Designing a minibinder against a glutathione S-transferase-like protein

The surface covered by the binder lay mostly along helices of the target, a glutathione S-transferase-like protein from Sphingomonadaceae. Leucine, isoleucine, valine and tyrosine side chains formed a hydrophobic stretch, accompanied by charged residues and a short loop. All structures and changes in binding described here were computed, with nothing measured at the bench.

Target sequence: MIEAFRPVLYLKSTCPHCLKLRIFLLEAGLLERFDQRIFTQGDDAEAAIRADLAAHFDKVTFPAVQYEPGRFMKDSDAIIAHYAAVAGVDVEGLPIFAAYAQGVLPKYMETRRELTALKQDA

Starting binder: ARSRQKRIERFSEILKILKDFWRSNQKEFKSELPEELSEELLEVFEEFFELVKKLAEEAKKKEE

Structure prediction before any mutation:
């Protein structure tokens, strides 16, 4: 009898796409099925998390998930689409996720772009 | 009842994650983001936080 695999999330604490994924999984009632490896830049967990992902990806980005033994995927929208399909979740029926993805996240990204532009013009 | 309690717990966990996310980012933004942009982003986060609280309260009332 094979024991059920618990998927593992790889997350950066300041990443707005990591937050998008966590909000989706929480609102859908799925997050409790995952083990979460979360780091803040510079903390003790960062190097091990990046090393694990570097074994499977040329470019390490967050979020990422080990969804089956030895099988990894990244890109928050791809991960959301995968678990919405597997669990039969209607993403449009998740008002908290929608408000974050359509309101908060675009504003955060706009602010980031403005900061980047200010730094380049300096 | 247990499913309703789990929904209420999910809203509480979302609120905690939002607070943690904002706190982590606020530290990073403090020295590099113009104050006006920081305030605009804060307002958007506060409105979202209040929305989640409102939905949590509505879920609680419907179960009573």
């Amino acid at each position: 009898m094979i024991e059920a695999f618990r998927p593992v999330l790889y997350l950066k604490s300041t990443c707005p796409h990591c937050l998008k994924l966590r909000i989706f999984l929480l609102e859908a009632g799925l997050l409790e099925r995952f083990d979460q490896r979360i780091f803040t830049q510079g903390d003790d967990a960062e190097a091990a998390i990046r090393a694990d992902l570097a074994a499977h990806f040329d470019k390490v980005t967050f979020p990422a998930v080990q969804y089956e033994p030895g099988r990894f995927m990244k890109d928050s929208d791809a991960i959301i689409a995968h678990y919405a399909a597997v669990a039969g979740v209607d993403v449009e029926g998740l008002p908290i996720f929608a408000a974050y993805a359509q309101g908060v996240l675009p504003k955060y990204m706009e602010t980031r772009r403005e900061l980047t532009a200010l730094k380049q013009d300096a | 009842a247990r499913s309703r309690q789990k929904r209420i717990e999910r809203f509480s966990e979302i609120l905690k994650i939002l607070k943690d996310f904002w706190r982590s980012n606020q530290k990073e933004f403090k020295s590099e983001l113009p104050e006006e942009l920081s305030e605009e982003l804060l307002e958007v986060f506060e409105e979202f936080f209040e929305l989640v609280k409102k939905l949590a309260e509505e879920a609680k009332k419907k179960e009573e």

The 64-residue binder consisted of two helices joined by a loop. Its first helix ran across target L26, L19 and Y108, its loop met target L115 and L118, and its second helix returned over target K107, V104 and I96. Each round made substitutions in the incumbent, the best design up to that point.

Round 1. F21->Y added a hydroxyl to a first-helix ring that rested against target T14, C15, P16, L19 and Y108. Computed binding went down sharply, and the starting design remained the incumbent. The variant could not be placed reliably on the target. The pocket may have lacked either room or a hydrogen-bond partner for the hydroxyl.

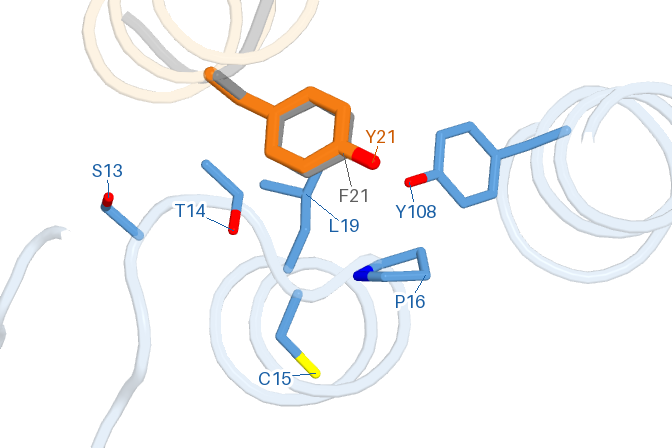
F21->Y, with the old side chain in gray, the new one in orange and target residues, including P16, L19 and Y108, in blue. These views use one predicted model apiece and draw its polar contacts as dashes; the text follows the consensus of the predictions, so the two can differ.

Round 2. I14->V shortened a first-helix side chain that touched target L26 and I96. The variant came out behind in the prediction and was dropped. Valine still met L26 but no longer reached I96, suggesting that isoleucine's extra carbon helped it bridge these two parts of the target.

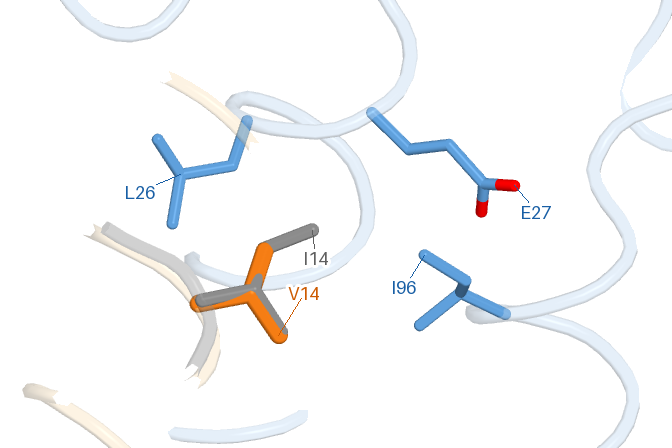
I14->V beside target L26, E27 and I96.

Round 3. I17->M/L41->K altered both helices. Binder I17 had lain against target L19, R22 and L26, and binder L41 against target K107 and Y108. The pair fell far behind in the prediction and was discarded. No dependable pose emerged. A lysine next to target K107 could have brought repulsion, and flexible methionine could have fitted less snugly, but the effects were not separated.

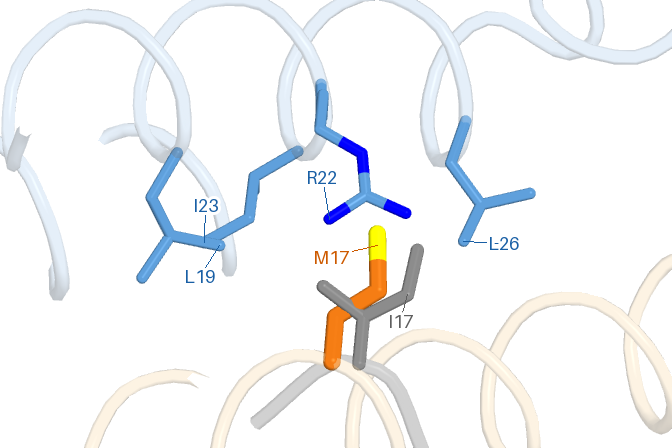
I17->M with target L19, R22, I23 and L26.

Round 4. E13->K/I14->V combined a charge reversal with a shortening in the first helix. Both original residues touched target L26, and I14 also touched target I96. Computed binding went down, so the incumbent stayed. Both new residues met L26, and binder E40 gained packing against target K107, but position 14 again lost I96. Since I14->V alone had a similar outcome, the charge reversal showed no clear effect of its own.

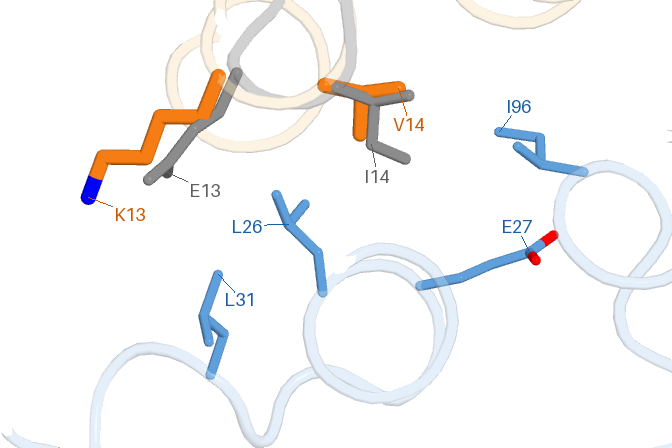
E13->K/I14->V near target L26, E27, L31 and I96.

Round 5. F21->S put a small polar residue in place of the ring lying between the target's T14 loop, L19 and Y108. This design came out far behind in the prediction and was set aside. Its bound position was uncertain, but serine presumably left empty most of the hydrophobic space that phenylalanine had filled.

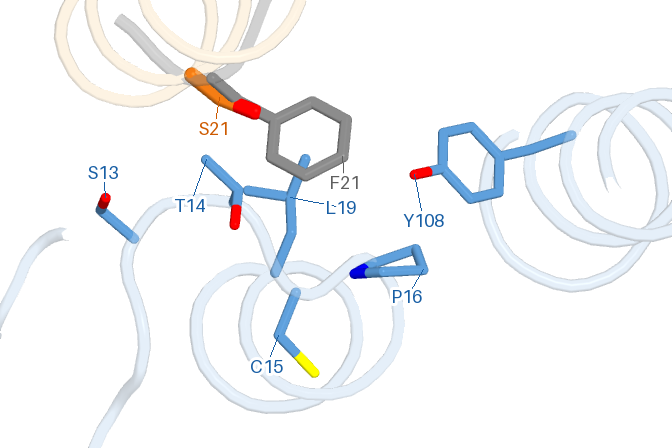
F21->S among target T14, P16, L19 and Y108.

Round 6. L33->M/L41->A changed a loop leucine that touched target T111 and L115, along with the second-helix leucine on target K107 and Y108. Computed binding dropped steeply, and neither substitution was kept. There was no trustworthy complex to inspect. Alanine would have offered Y108 much less surface, and the parallel with round 3 pointed toward a need for L41, although that leucine was never changed alone.

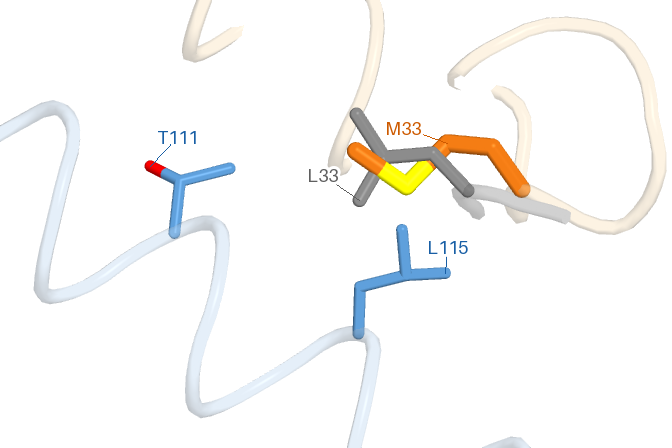
L33->M next to target T111 and L115.

Round 7. F21->L/F29->V exchanged two first-helix rings for aliphatic side chains. Both rings had touched target Y108, with F21 also reaching the patch around target P16 and L19, and F29 reaching target R112. The prediction put the variant far behind the incumbent and gave it no convincing placement. Hydrophobic character alone was apparently insufficient at one or both positions, perhaps because the size and flatness of a ring mattered.

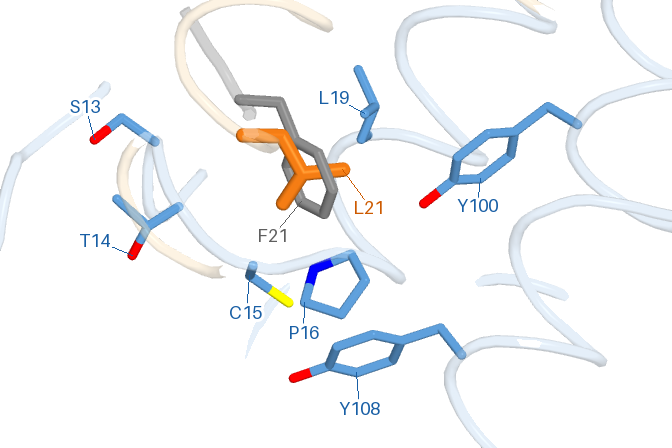
F21->L with target P16, L19, Y100 and Y108.

Round 8. F21->S/V52->T replaced the ring beside target L19 and Y108 together with a second-helix valine touching target I96. Computed binding went down a long way, and the pair was dropped. Again the pose was unresolved. F21->S had produced a large loss by itself, so this round revealed little about threonine at position 52.

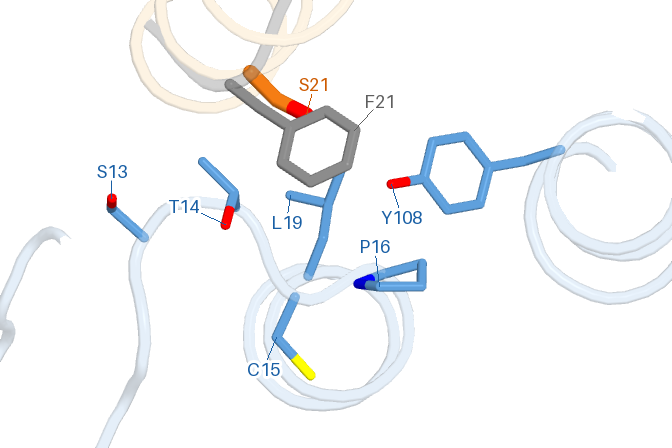
F21->S shown against target T14, C15, P16, L19 and Y108.

Round 9. N25->V removed a first-helix amide that touched target T14 and hydrogen-bonded to target Y108. The variant came out about level in the prediction and was not adopted. Valine leaned on Y108 without the hydrogen bond, binder E28 formed a hydrogen bond to target T14, and the salt bridge from binder K6 to target E32 disappeared. Either the asparagine's bond contributed little or the rearrangement made up for it.

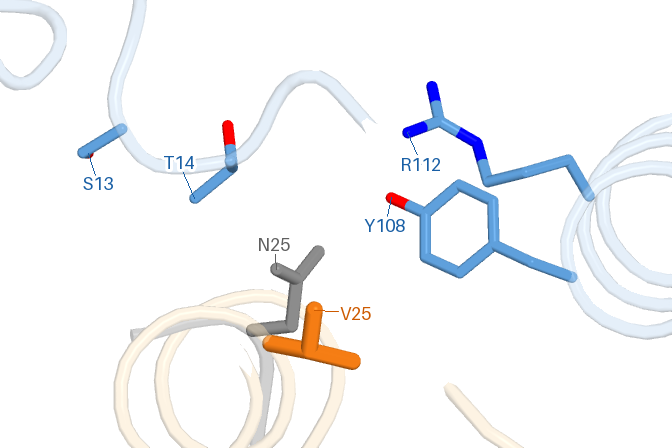
N25->V near target T14, Y108 and R112.

Round 10. V52->E introduced a longer, negatively charged side chain where the second helix touched target I96. A large fall in computed binding followed, leaving the incumbent in place. No reliable contacts could be read. A plausible cause was the cost of stripping water from a carboxylate beside a hydrophobic residue.

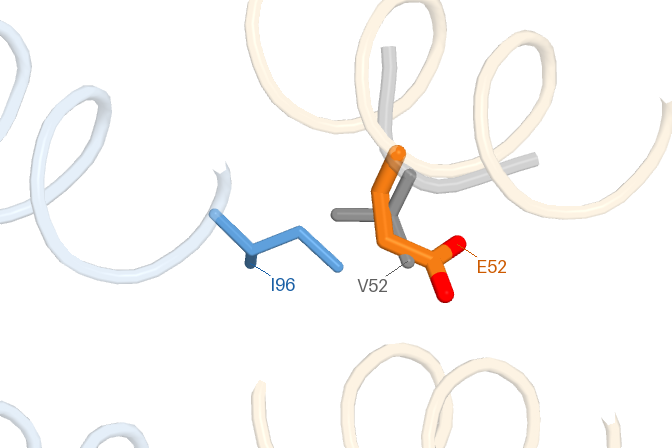
V52->E beside target I96.

Round 11. I17->L/E32->F changed two first-helix residues. Binder I17 had contacted target L19, R22 and L26, while binder E32 had touched target L115 and paired with target K119. The design came out behind in the prediction and was not retained. Leucine kept the same neighbors, and phenylalanine kept L115 but could not form the salt bridge. Binder K6 also lost its bridge to the target's own E32. The missing charge pairs may have explained the decline, though leucine's different branching could have contributed.

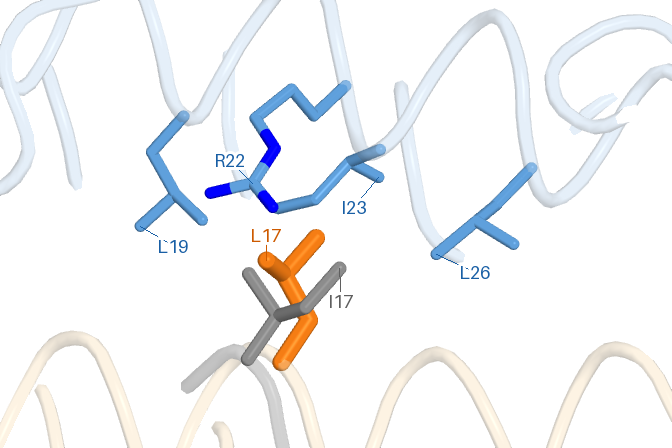
I17->L among target L19, R22, I23 and L26.

Round 12. R10->V/I17->F replaced a first-helix arginine lying against target G29 and the isoleucine on target L19, R22 and L26. Computed binding was essentially unchanged, and the incumbent stood. Valine touched target L26, while the new ring met target R22, L26 and L31 but missed L19. Elsewhere, binder S24 reached target S13 and binder V52 left target I96. These gains and losses may have roughly cancelled.

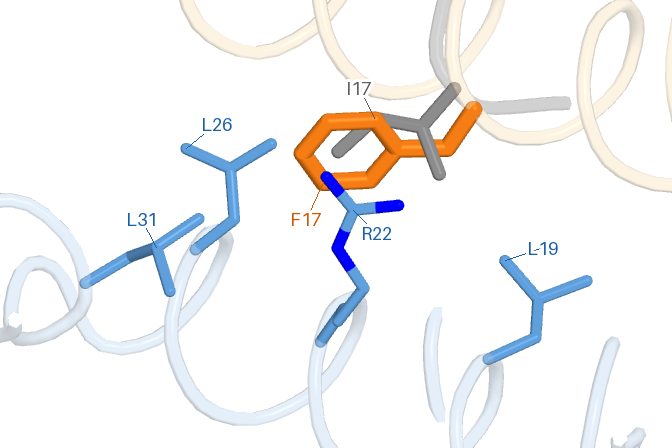
I17->F with target L19, R22, L26 and L31.

Round 13. N25->F placed a ring at the first-helix position that touched target T14 and hydrogen-bonded to target Y108. The prediction was close to a tie, so asparagine stayed. Phenylalanine rested on Y108, while binder F29 lost its contact there and binder E28 lost its salt bridge to target R112. Together with round 9, this suggested that position 25 accepted hydrophobic residues of quite different sizes without net benefit.

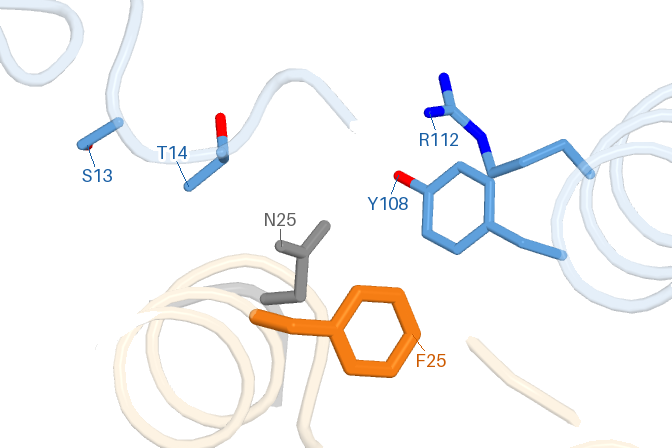
N25->F beside target T14, Y108 and R112.

Round 14. F11->Y added a hydroxyl to the first-helix ring that touched target I96. Computed binding went up, and this variant became the incumbent. Tyrosine lay against I96 just as phenylalanine had, so the contacts did not explain the gain. Possibly the hydroxyl could remain in water here, unlike at position 21.

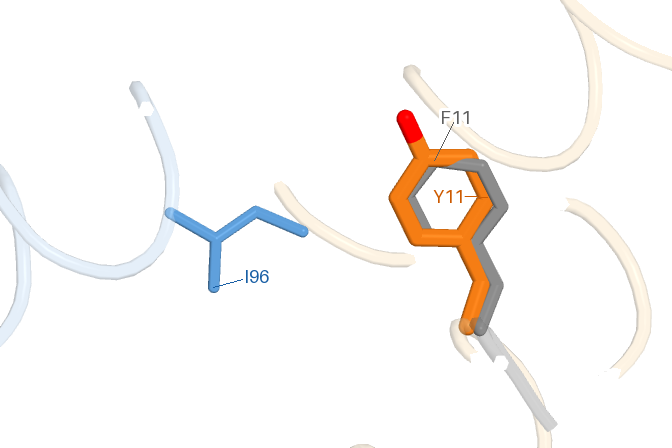
F11->Y next to target I96.

Round 15. F48->Q/V52->T made two second-helix positions more polar in the design carrying Y11. Binder F48 had contacted target I23, I96, A99, Y100 and V104, and binder V52 had touched I96. The pair came out ahead in the prediction and was carried forward. Glutamine stayed against A99, Y100 and V104 and hydrogen-bonded to the backbone of I96 and Y100, whereas threonine only grazed I96. Binder I14 and L18 now reached target I23, and L18 also met Y100. Backbone bonding and closer packing by the first helix may have outweighed the lost ring, but neither substitution was tested alone.

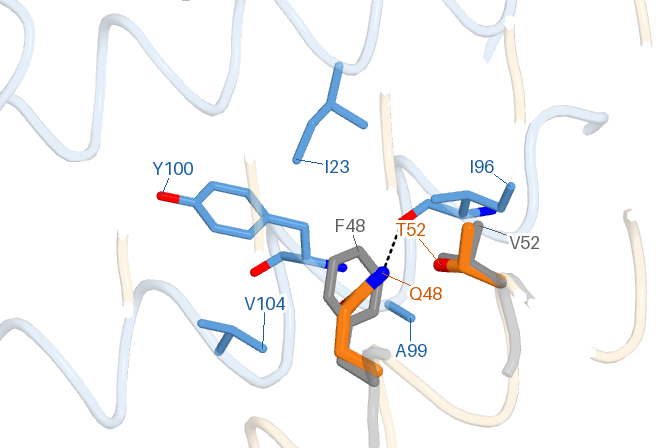
F48->Q/V52->T with target I23, I96, A99, Y100 and V104.

Round 16. N25->D/F45->K introduced a charge into each helix. In the new incumbent, binder N25 hydrogen-bonded to target Y108 and R112, and binder F45 sat against target V104. Computed binding went down heavily, and both substitutions were discarded. The variant had no credible pose. Lysine beside hydrophobic V104 was a reasonable suspect, but so was aspartate, since position 25 had only been shown to tolerate uncharged replacements.

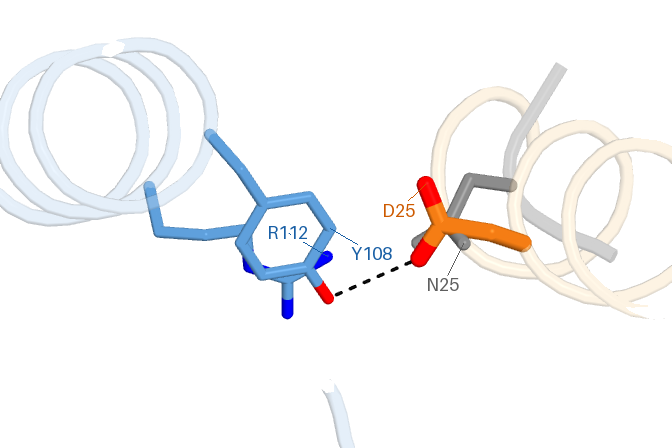
N25->D near target Y108 and R112.

Round 17. L37->E replaced a leucine near the start of the second helix that lay against target E114. The variant finished roughly even in the prediction and did not displace the incumbent. The glutamate sat close to the like charge of E114. Binder L33 and P34 lost touch with target T111 and L118, respectively, while binder E32 regained target L115. Water around this end of the interface may have softened the repulsion.

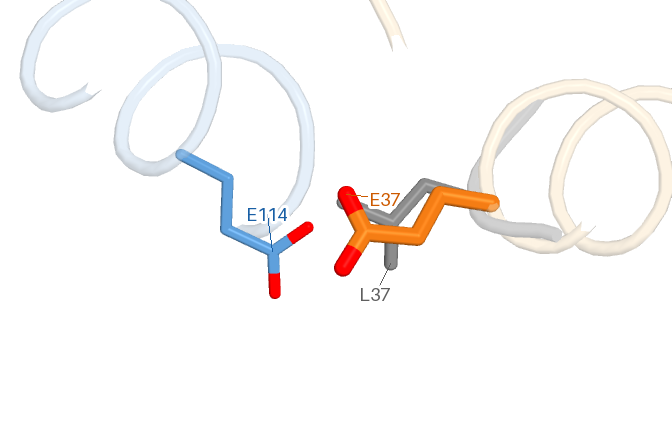
L37->E beside target E114.

The best design overall was the incumbent from round 15, carrying F11->Y/F48->Q/V52->T. It came out far ahead of the starting binder in the prediction, and its interface was modelled with confidence.

Final binder: ARSRQKRIERYSEILKILKDFWRSNQKEFKSELPEELSEELLEVFEEQFELTKKLAEEAKKKEE

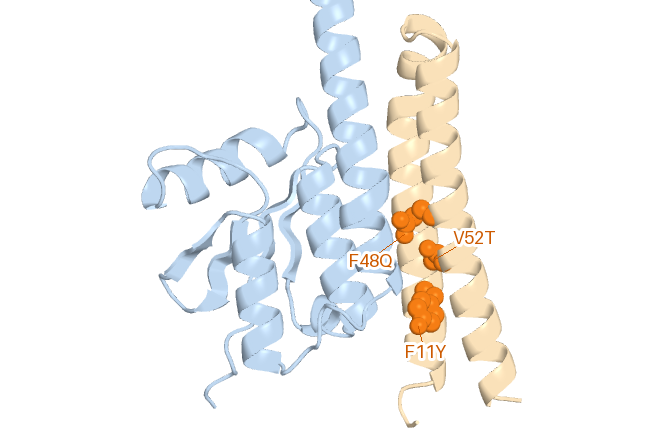
The whole final complex, with the target in pale blue, the binder in pale orange and the side chains from F11->Y/F48->Q/V52->T as orange spheres.

For this target, the predictions favored a hydrophobic binding face with polar groups at particular sites. The clearest preference was for phenylalanine at binder position 21, against target P16, L19 and Y108, where both tyrosine and serine caused large computed losses. Around target I96, they favored isoleucine over valine at binder position 14 and tyrosine over phenylalanine at 11. They also favored glutamine at 48, within reach of the target backbone, in combination with threonine at 52.

On evidence from paired substitutions only, the predictions supported keeping the bulky hydrophobic binder residues F29, L41 and F45 along target V104 and Y108, and an acidic residue at binder position 32 opposite target K119. Binder positions 25 and 37 were more forgiving, as were 10 and 17 when changed together. The changes to avoid, by these predictions, were replacing F21, shortening I14, placing glutamate at 52 and, less certainly, putting lysine on the hydrophobic face of the second helix.